The target is UPF0235 protein E7040_00850, from bacteria.

Target sequence: MTESVESAVTQIEPGIVRIACRVQPRASKQGIRGMHGNAVKVSLNTPPVDGKANAALCAFLADILDLSKSSVSLHSGQTSRDKVVEVCGINQVQAITILQQEVDQNS

Starting nanobody, numbered sequentially along the chain: EVQLVESGGGLVQPGGSLRLSCVGSGRVYRYSLRGWYRQAPGQEPEFLARIIRDDTTTYADSVKGRFTISRDLAKSTVYLQMDYLKPEDTAVYYCNARSPSRGVEAWGQGTQVTVSS

Computed backbone of the complex, before any changes:
């Protein structure tokens, strides 16, 4: 049964969303792996060093959403595996749809 | 690997309508730009319409007011509604997906549209 990613995405204002993420470093492949509570599980191919994990998370999300890297920034969780990322240039429905398709493709 | 398949082409009389569909497979949802082009024999390919991530649309002057692009992101499908068709619209119609941030694109194999009495 594929988990719904809906609860991980919050509309802040038109064109700006926040995505709650649970980061899993040291993965062989990067991907959206389902849910951890109300956050999407994100596996990253990086060492568990805060600066590298934060940069990799933002770059990965920009890549799967096909947005510029400047459109994606860390909102909270600088030193935590539980992070919130702010994304400009997309609305909640589109972000949910794309994230859900990533989960479905990685099942 | 992304694949695009066009359908809905055919023979239609002048003044008629057709609706083209472009079904994408794989991770096509990662491509923020989707569009339609056409090419008639002996001519260069012509841009027709584009829809981007936030559903903003752009049309070539030659089809504006007659053609409408739309999409269903969950079904990975893009549509081209073509109204008031003219013989000059006869061509092979191609859909396209582009990712500007990755600098890549994918094309369908095309569907023939023939407008003739």
């Amino acid at each position: 049964m594929t988990e719904s990613v809906e609860s991980a995405v919050t509309q802040i204002e038109p064109g700006i969303v926040r995505i709650a993420c649970r980061v899993q470093p040291r993965a062989s492949k990067q991907g959206i792996r389902g849910m951890h509570g109300n956050a999407v599980k994100v596996s990253l191919n990086t060492p568990p060093v805060d600066g590298k994990a934060n940069a990799a998370l933002c770059a990965f999300l920009a890549d799967i959403l096909d947005l510029s890297k400047s459109s994606v920034s860390l909102h909270s969780g600088q030193t935590s595996r539980d992070k919130v990322v702010e994304v400009c240039g997309i609305n909640q429905v589109q972000a949910i749809t794309i994230l859900q398709q990533e989960v479905d493709q990685n099942s | 690997e992304v694949q695009l398949v066009e359908s809905g082409g055919g023979l239609v009389q002048p003044g008629g309508s057709l609706r083209l569909s472009c079904v994408g497979s794989g991770r096509v949802y990662r491509y923020s730009l989707r569009g339609w082009y056409r090419q008639a024999p002996g001519q260069e390919p012509e841009f027709l319409a584009r829809i981007i991530r936030d559903d903003t649309t752009t049309y070539a002057d030659s089809v504006k007011g007659r053609f409408t692009i739309s999409r269903d992101l969950a079904k990975s499908t893009v549509y081209l509604q073509m109204d008031y068709l003219k013989p000059e619209d006869t061509a092979v119609y191609y859909c396209n997906a582009r990712s500007p941030s990755r600098g890549v694109e994918a094309w369908g194999q095309g569907t023939q549209v023939t407008v003739s009495s």

All structures and outcomes here are computed predictions, not measurements.

What does L33E/S99R/S101A do to the starting design? The modelled interface improves greatly, and this variant becomes the reference. In the binder's CDR3, Ser99 hydrogen-bonds only to the target's Asp66, whereas Arg99 forms salt bridges with both Asp63 and Asp66 and bonds to the Asp63 backbone. Ala101 gives up serine's side-chain bond to Asp66 but keeps the backbone one, and position 33 in CDR1 makes no steady contact either way. A positive charge between two aspartates is a plausible cause, though the trial cannot apportion credit.

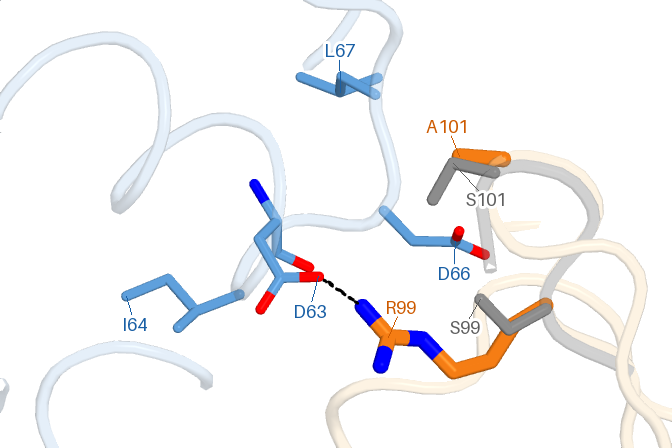
S99R and S101A near the target's Asp63 and Asp66, with old side chains gray, new ones orange and target residues blue. In every panel, a dashed line is a polar contact in that particular model; the text follows the consensus of the predictions, so the two can differ.

How does R53Y, in CDR2, compare? It ranks lower and is not kept. The binder's Arg53 hydrogen-bonds to the backbone of the target's Leu65 and lies against Ile90, Gln94 and Ile98. Tyrosine stays by Ile90 and Gln94 but loses Leu65 and Ile98, suggesting that a rigid ring cannot copy arginine's flexible reach.

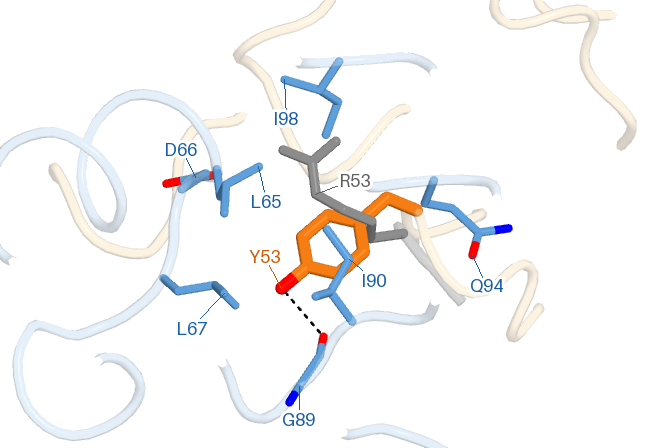
R53Y with the target's Leu65, Ile90, Gln94 and Ile98.

What happens when R27G removes a CDR1 side chain? Predicted affinity is about the same, and the reference stays. Glycine loses the salt bridge to the target's Glu102, the contact with Gln105 and the hydrogen bond to Asn106. These may be worth little, or be offset by new contacts elsewhere, such as the binder's Tyr29 meeting the target's Ile98.

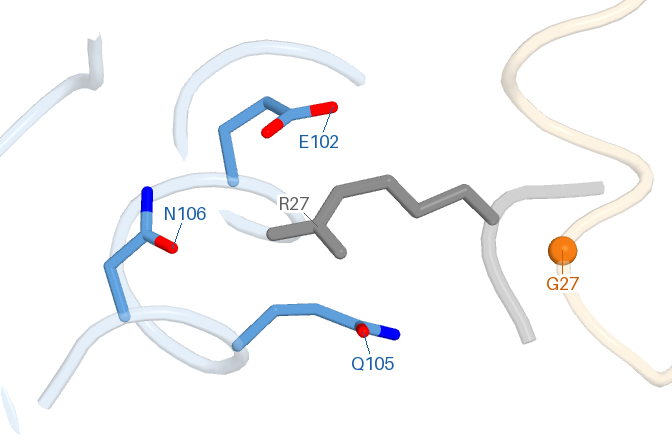
R27G with the target's Glu102, Gln105 and Asn106.

What comes of Y31L/D54R/P100G, one substitution in each CDR? The modelled interface deteriorates, so none is kept. Position 31 only grazes the target's Asp66 either way. Arg54 reaches the target's Gly15 and Gly89 and bonds to Gln94 through its backbone. Gly100 gains a backbone bond to Asp66 while the binder's Ala101 loses one, and Arg27 and Arg53 each shed a contact. No single cause can be picked out.

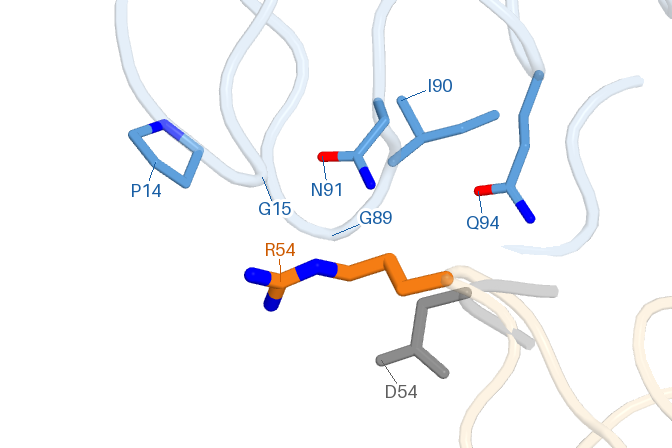
D54R with the target's Gly15, Gly89 and Gln94.

Where does T56P, in CDR2, leave the design? Predicted affinity increases, and Pro56 joins the reference. Neither threonine nor proline steadily touches the target, so contacts do not explain the gain. Proline restricts the backbone and may steady the loop.

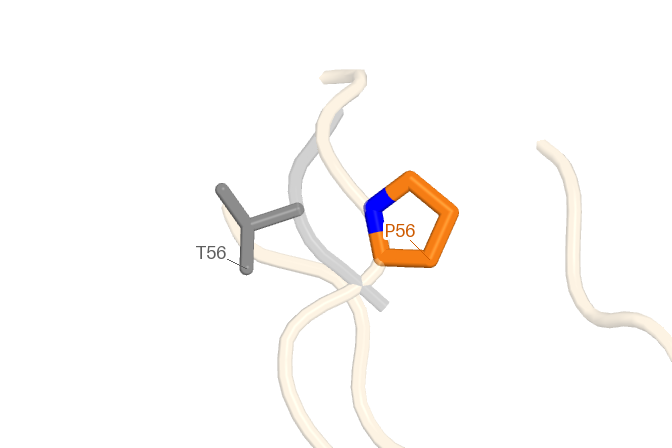
T56P, with no target residue close enough to be drawn.

How does the design respond to R102N in CDR3? Its rank hardly moves, and the reference is retained. The binder's Arg102 forms a salt bridge with the target's Asp63, while asparagine makes no lasting contact. The bridge seems dispensable, perhaps because the binder's Arg99 also engages Asp63.

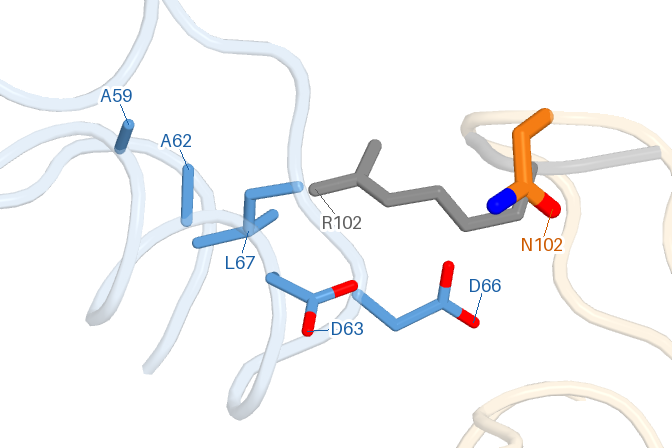
R102N near the target's Asp63 and Asp66.

What about S32N/R102L? Predicted affinity decreases sharply, and the pair is dropped. The variant has no reliable docked position, so its contacts are unknown. In the reference, CDR1's Ser32 holds the target's Asp66 through both backbone and hydroxyl. Since Arg102 was replaceable by asparagine, suspicion falls on crowding at position 32, though Leu102 could contribute.

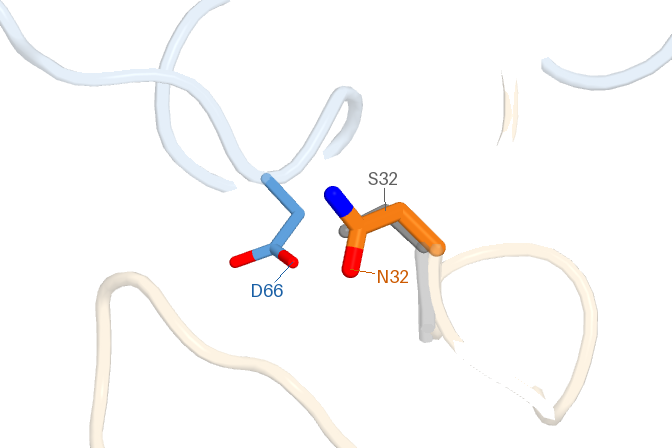
S32N beside the target's Asp66.

What is the effect of Y29S, in CDR1? The design ranks far lower, cannot be placed on the target with confidence, and is set aside. The binder's Tyr29 rests against Gln101 and Glu102 on a target helix and hydrogen-bonds to Glu102. Serine keeps a hydroxyl but lacks the ring's length and surface, which probably anchor this loop.

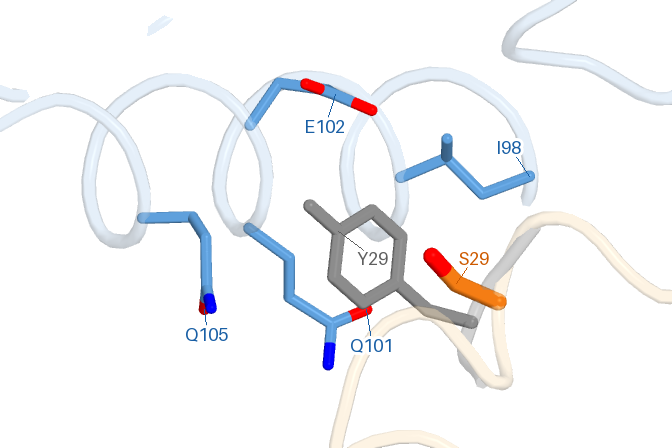
Y29S laid onto the earlier design's pose, with the target's Ile98, Gln101, Glu102 and Gln105.

How does Y29N/R30W fare? The modelled interface deteriorates badly, and the reference stands. No trustworthy binding position emerges. Besides the ring at 29, the binder gives up Arg30, which forms salt bridges with the target's Asp63 and Glu102 and touches Ile64. Losing the ring could suffice, so the cost of Trp30 is unknown.

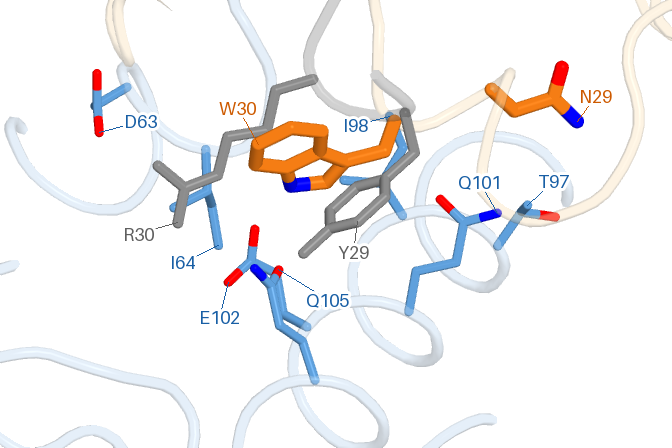
R30W and Y29N with the target's Asp63, Ile64, Gln101 and Glu102.

What follows from Y29W/D54L? This variant ranks higher and becomes the reference. Trp29 preserves tyrosine's contacts, including the hydrogen bond to the target's Glu102, and extends to Ile98 and Gln105. In CDR2, Leu54 rests against the target's Gln94, where aspartate made a hydrogen bond. Broader coverage of the helix is an appealing explanation, but either substitution may contribute.

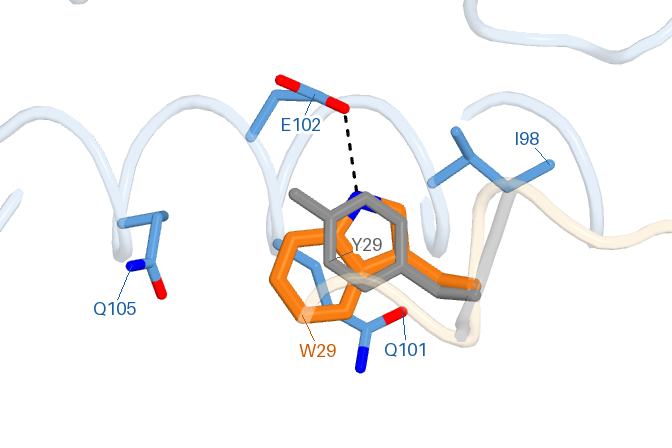
Y29W with the target's Ile98, Gln101, Glu102 and Gln105.

What does W29T then do? Predicted affinity decreases steeply, so tryptophan stays. Threonine touches and hydrogen-bonds to the target's Gln101 but lets go of Ile98, Glu102 and Gln105. New bonds from the binder's Gly26 and Arg27 to Gln105 apparently cannot replace a broad aromatic face.

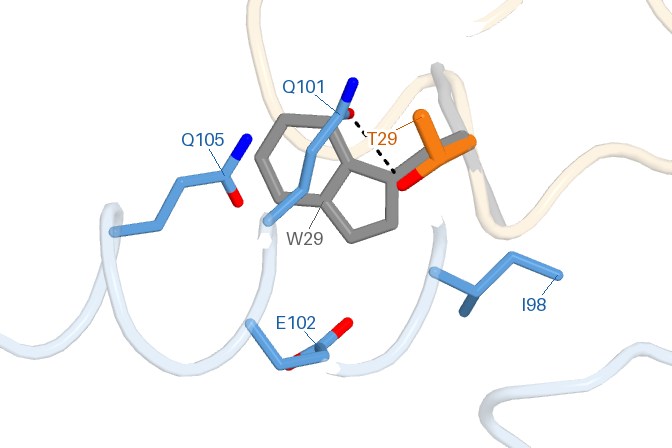
W29T with the target's Ile98, Gln101, Glu102 and Gln105.

How does R30Y/Y31F, also in CDR1, turn out? It ranks far lower and is discarded, with no dependable pose to inspect. The binder's Arg30 pairs with the target's Glu102 and lies against Ile64, while Tyr31 only brushes Asp66. Losing the arginine seems the likelier cause, but it is not tested alone.

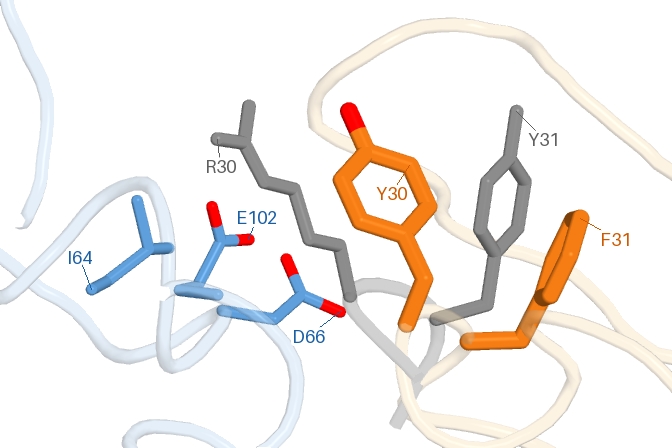
R30Y and Y31F with the target's Ile64, Asp66 and Glu102.

What is the result of R53L/D55Q/R99N? The modelled interface deteriorates severely, and the reference is unchanged. Leu53 lacks arginine's hydrogen bonds to the backbone of the target's Leu65 and Asp66, leaving only a bond from its own backbone to Gln94. Asn99 touches Asp66 but loses Asp63, and position 55 makes no steady contact before or after. Either missing arginine could account for the decline.

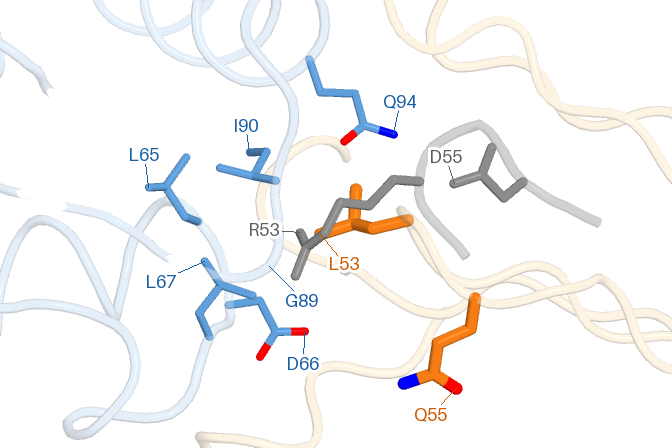
R53L and D55Q near the target's Leu65, Asp66, Leu67 and Gln94.

And Y31L/R53P/L54I? Predicted affinity falls a long way, and these substitutions are not adopted. The variant cannot be docked convincingly. Proline cannot donate Arg53's hydrogen bonds to the target backbone and may distort CDR2. However, the changes at 31, by the target's Asp66, and at 54, against Gln94, could share the blame.

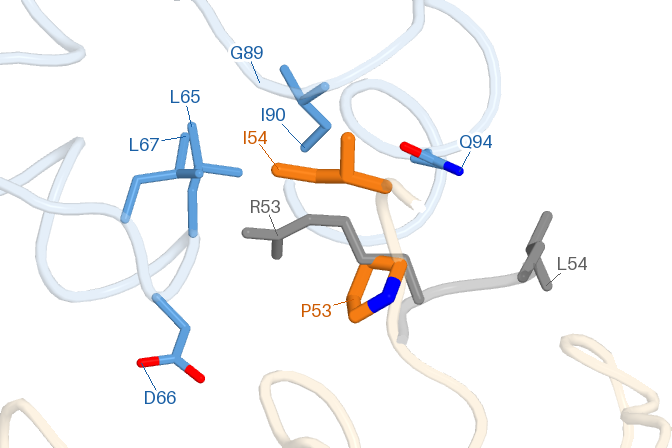
R53P and L54I laid onto the earlier design's pose, with the target's Leu65, Asp66, Leu67 and Gln94.

What happens with P100E in CDR3? The design ranks about level with the reference, which is kept. Proline barely meets the target's Asp66, while Glu100 bonds to it through the backbone and the binder's Arg99 stops resting against it. An acid is tolerated beside this acidic patch, possibly because the contact does not involve its side chain.

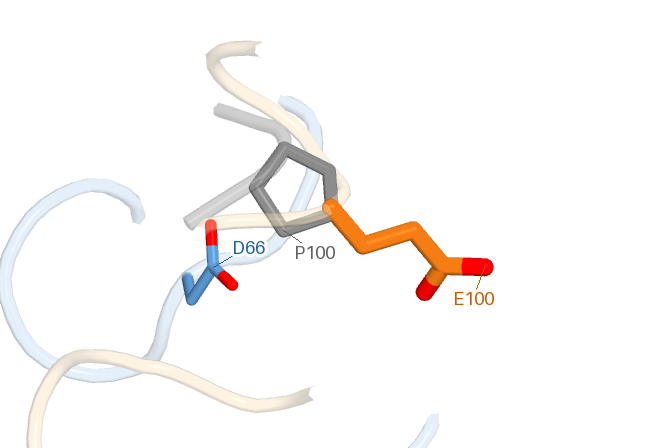
P100E beside the target's Asp66.

How does R99Y compare? Predicted affinity is essentially unchanged, and Arg99 remains in the reference. Tyrosine replaces the salt bridge to the target's Asp63 with a hydrogen bond, keeps the bond to that residue's backbone, and lies against both Asp63 and Asp66. Positive charge therefore appears optional here.

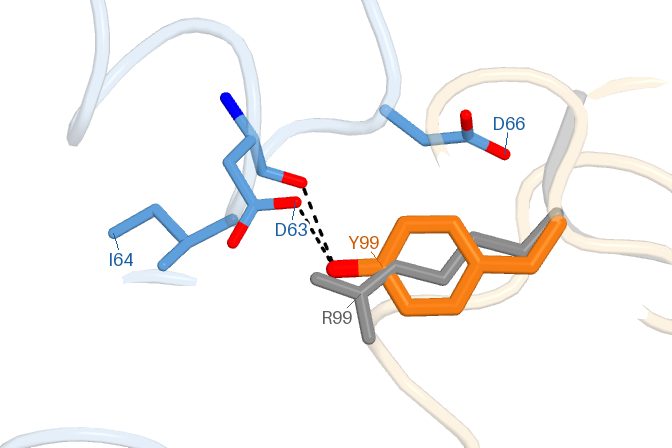
R99Y with the target's Asp63, Ile64 and Asp66.

What does R99Q do at the same position? It ranks much lower and is not carried forward. Glutamine still touches the target's Asp66 but loses every link to Asp63. Arginine and tyrosine both bond to Asp63, while serine, asparagine and glutamine do not, so the requirement seems to be a donor long enough to reach it.

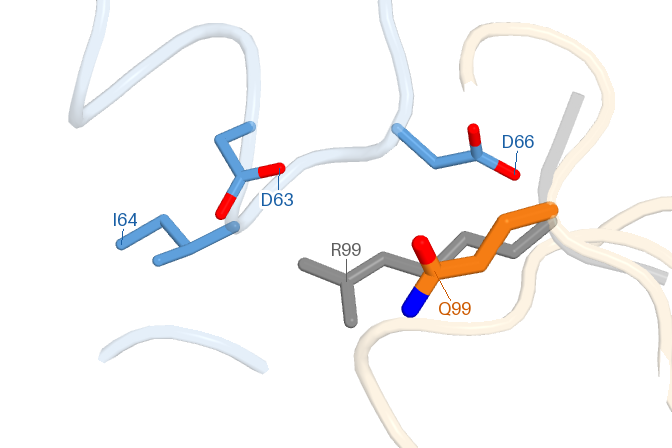
R99Q with the target's Asp63, Ile64 and Asp66.

The best design overall carries Y29W/L33E/D54L/T56P/S99R/S101A. It ranks far higher than the start, and its interface is predicted with confidence.

Final sequence: EVQLVESGGGLVQPGGSLRLSCVGSGRVWRYSERGWYRQAPGQEPEFLARIIRLDPTTYADSVKGRFTISRDLAKSTVYLQMDYLKPEDTAVYYCNARRPARGVEAWGQGTQVTVSS

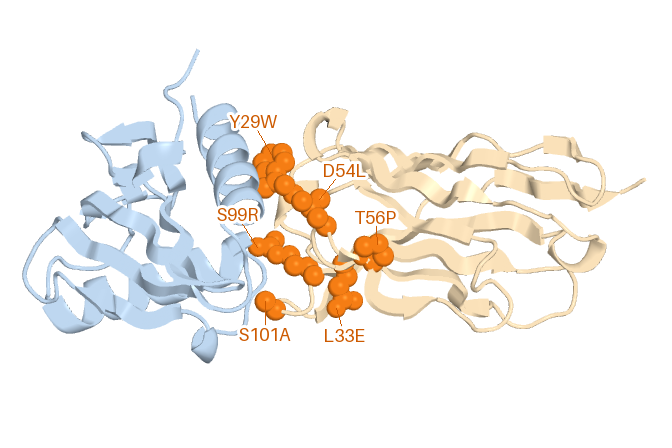
The final complex, with the target pale blue, the binder pale orange and side chains that differ from the start as orange spheres.

The predictions favor a binder that holds two areas of this target. On the helix bearing Ile98, Gln101, Glu102 and Gln105, they favor a large aromatic at binder position 29, with Arg30 probably helping by pairing with Glu102. Along the target's Asp63 to Leu67, they favor a long hydrogen-bond donor at binder position 99, either arginine or tyrosine, and arginine at 53 to reach the target backbone. The binder's small Ser32 and the backbone of Ala101 hold Asp66, though the evidence for needing them is less direct.

Proline at binder position 56 is favored without touching the target, and leucine at 54 is compatible with the target's Gln94. Positions 27, 100 and 102 each accept a substitution with little predicted effect, so not every salt bridge needs preserving. The predictions argue against small polar residues at 29, side chains at 99 that fall short of Asp63, and replacing Arg53, and more tentatively against aromatics at 30 or a larger residue at 32.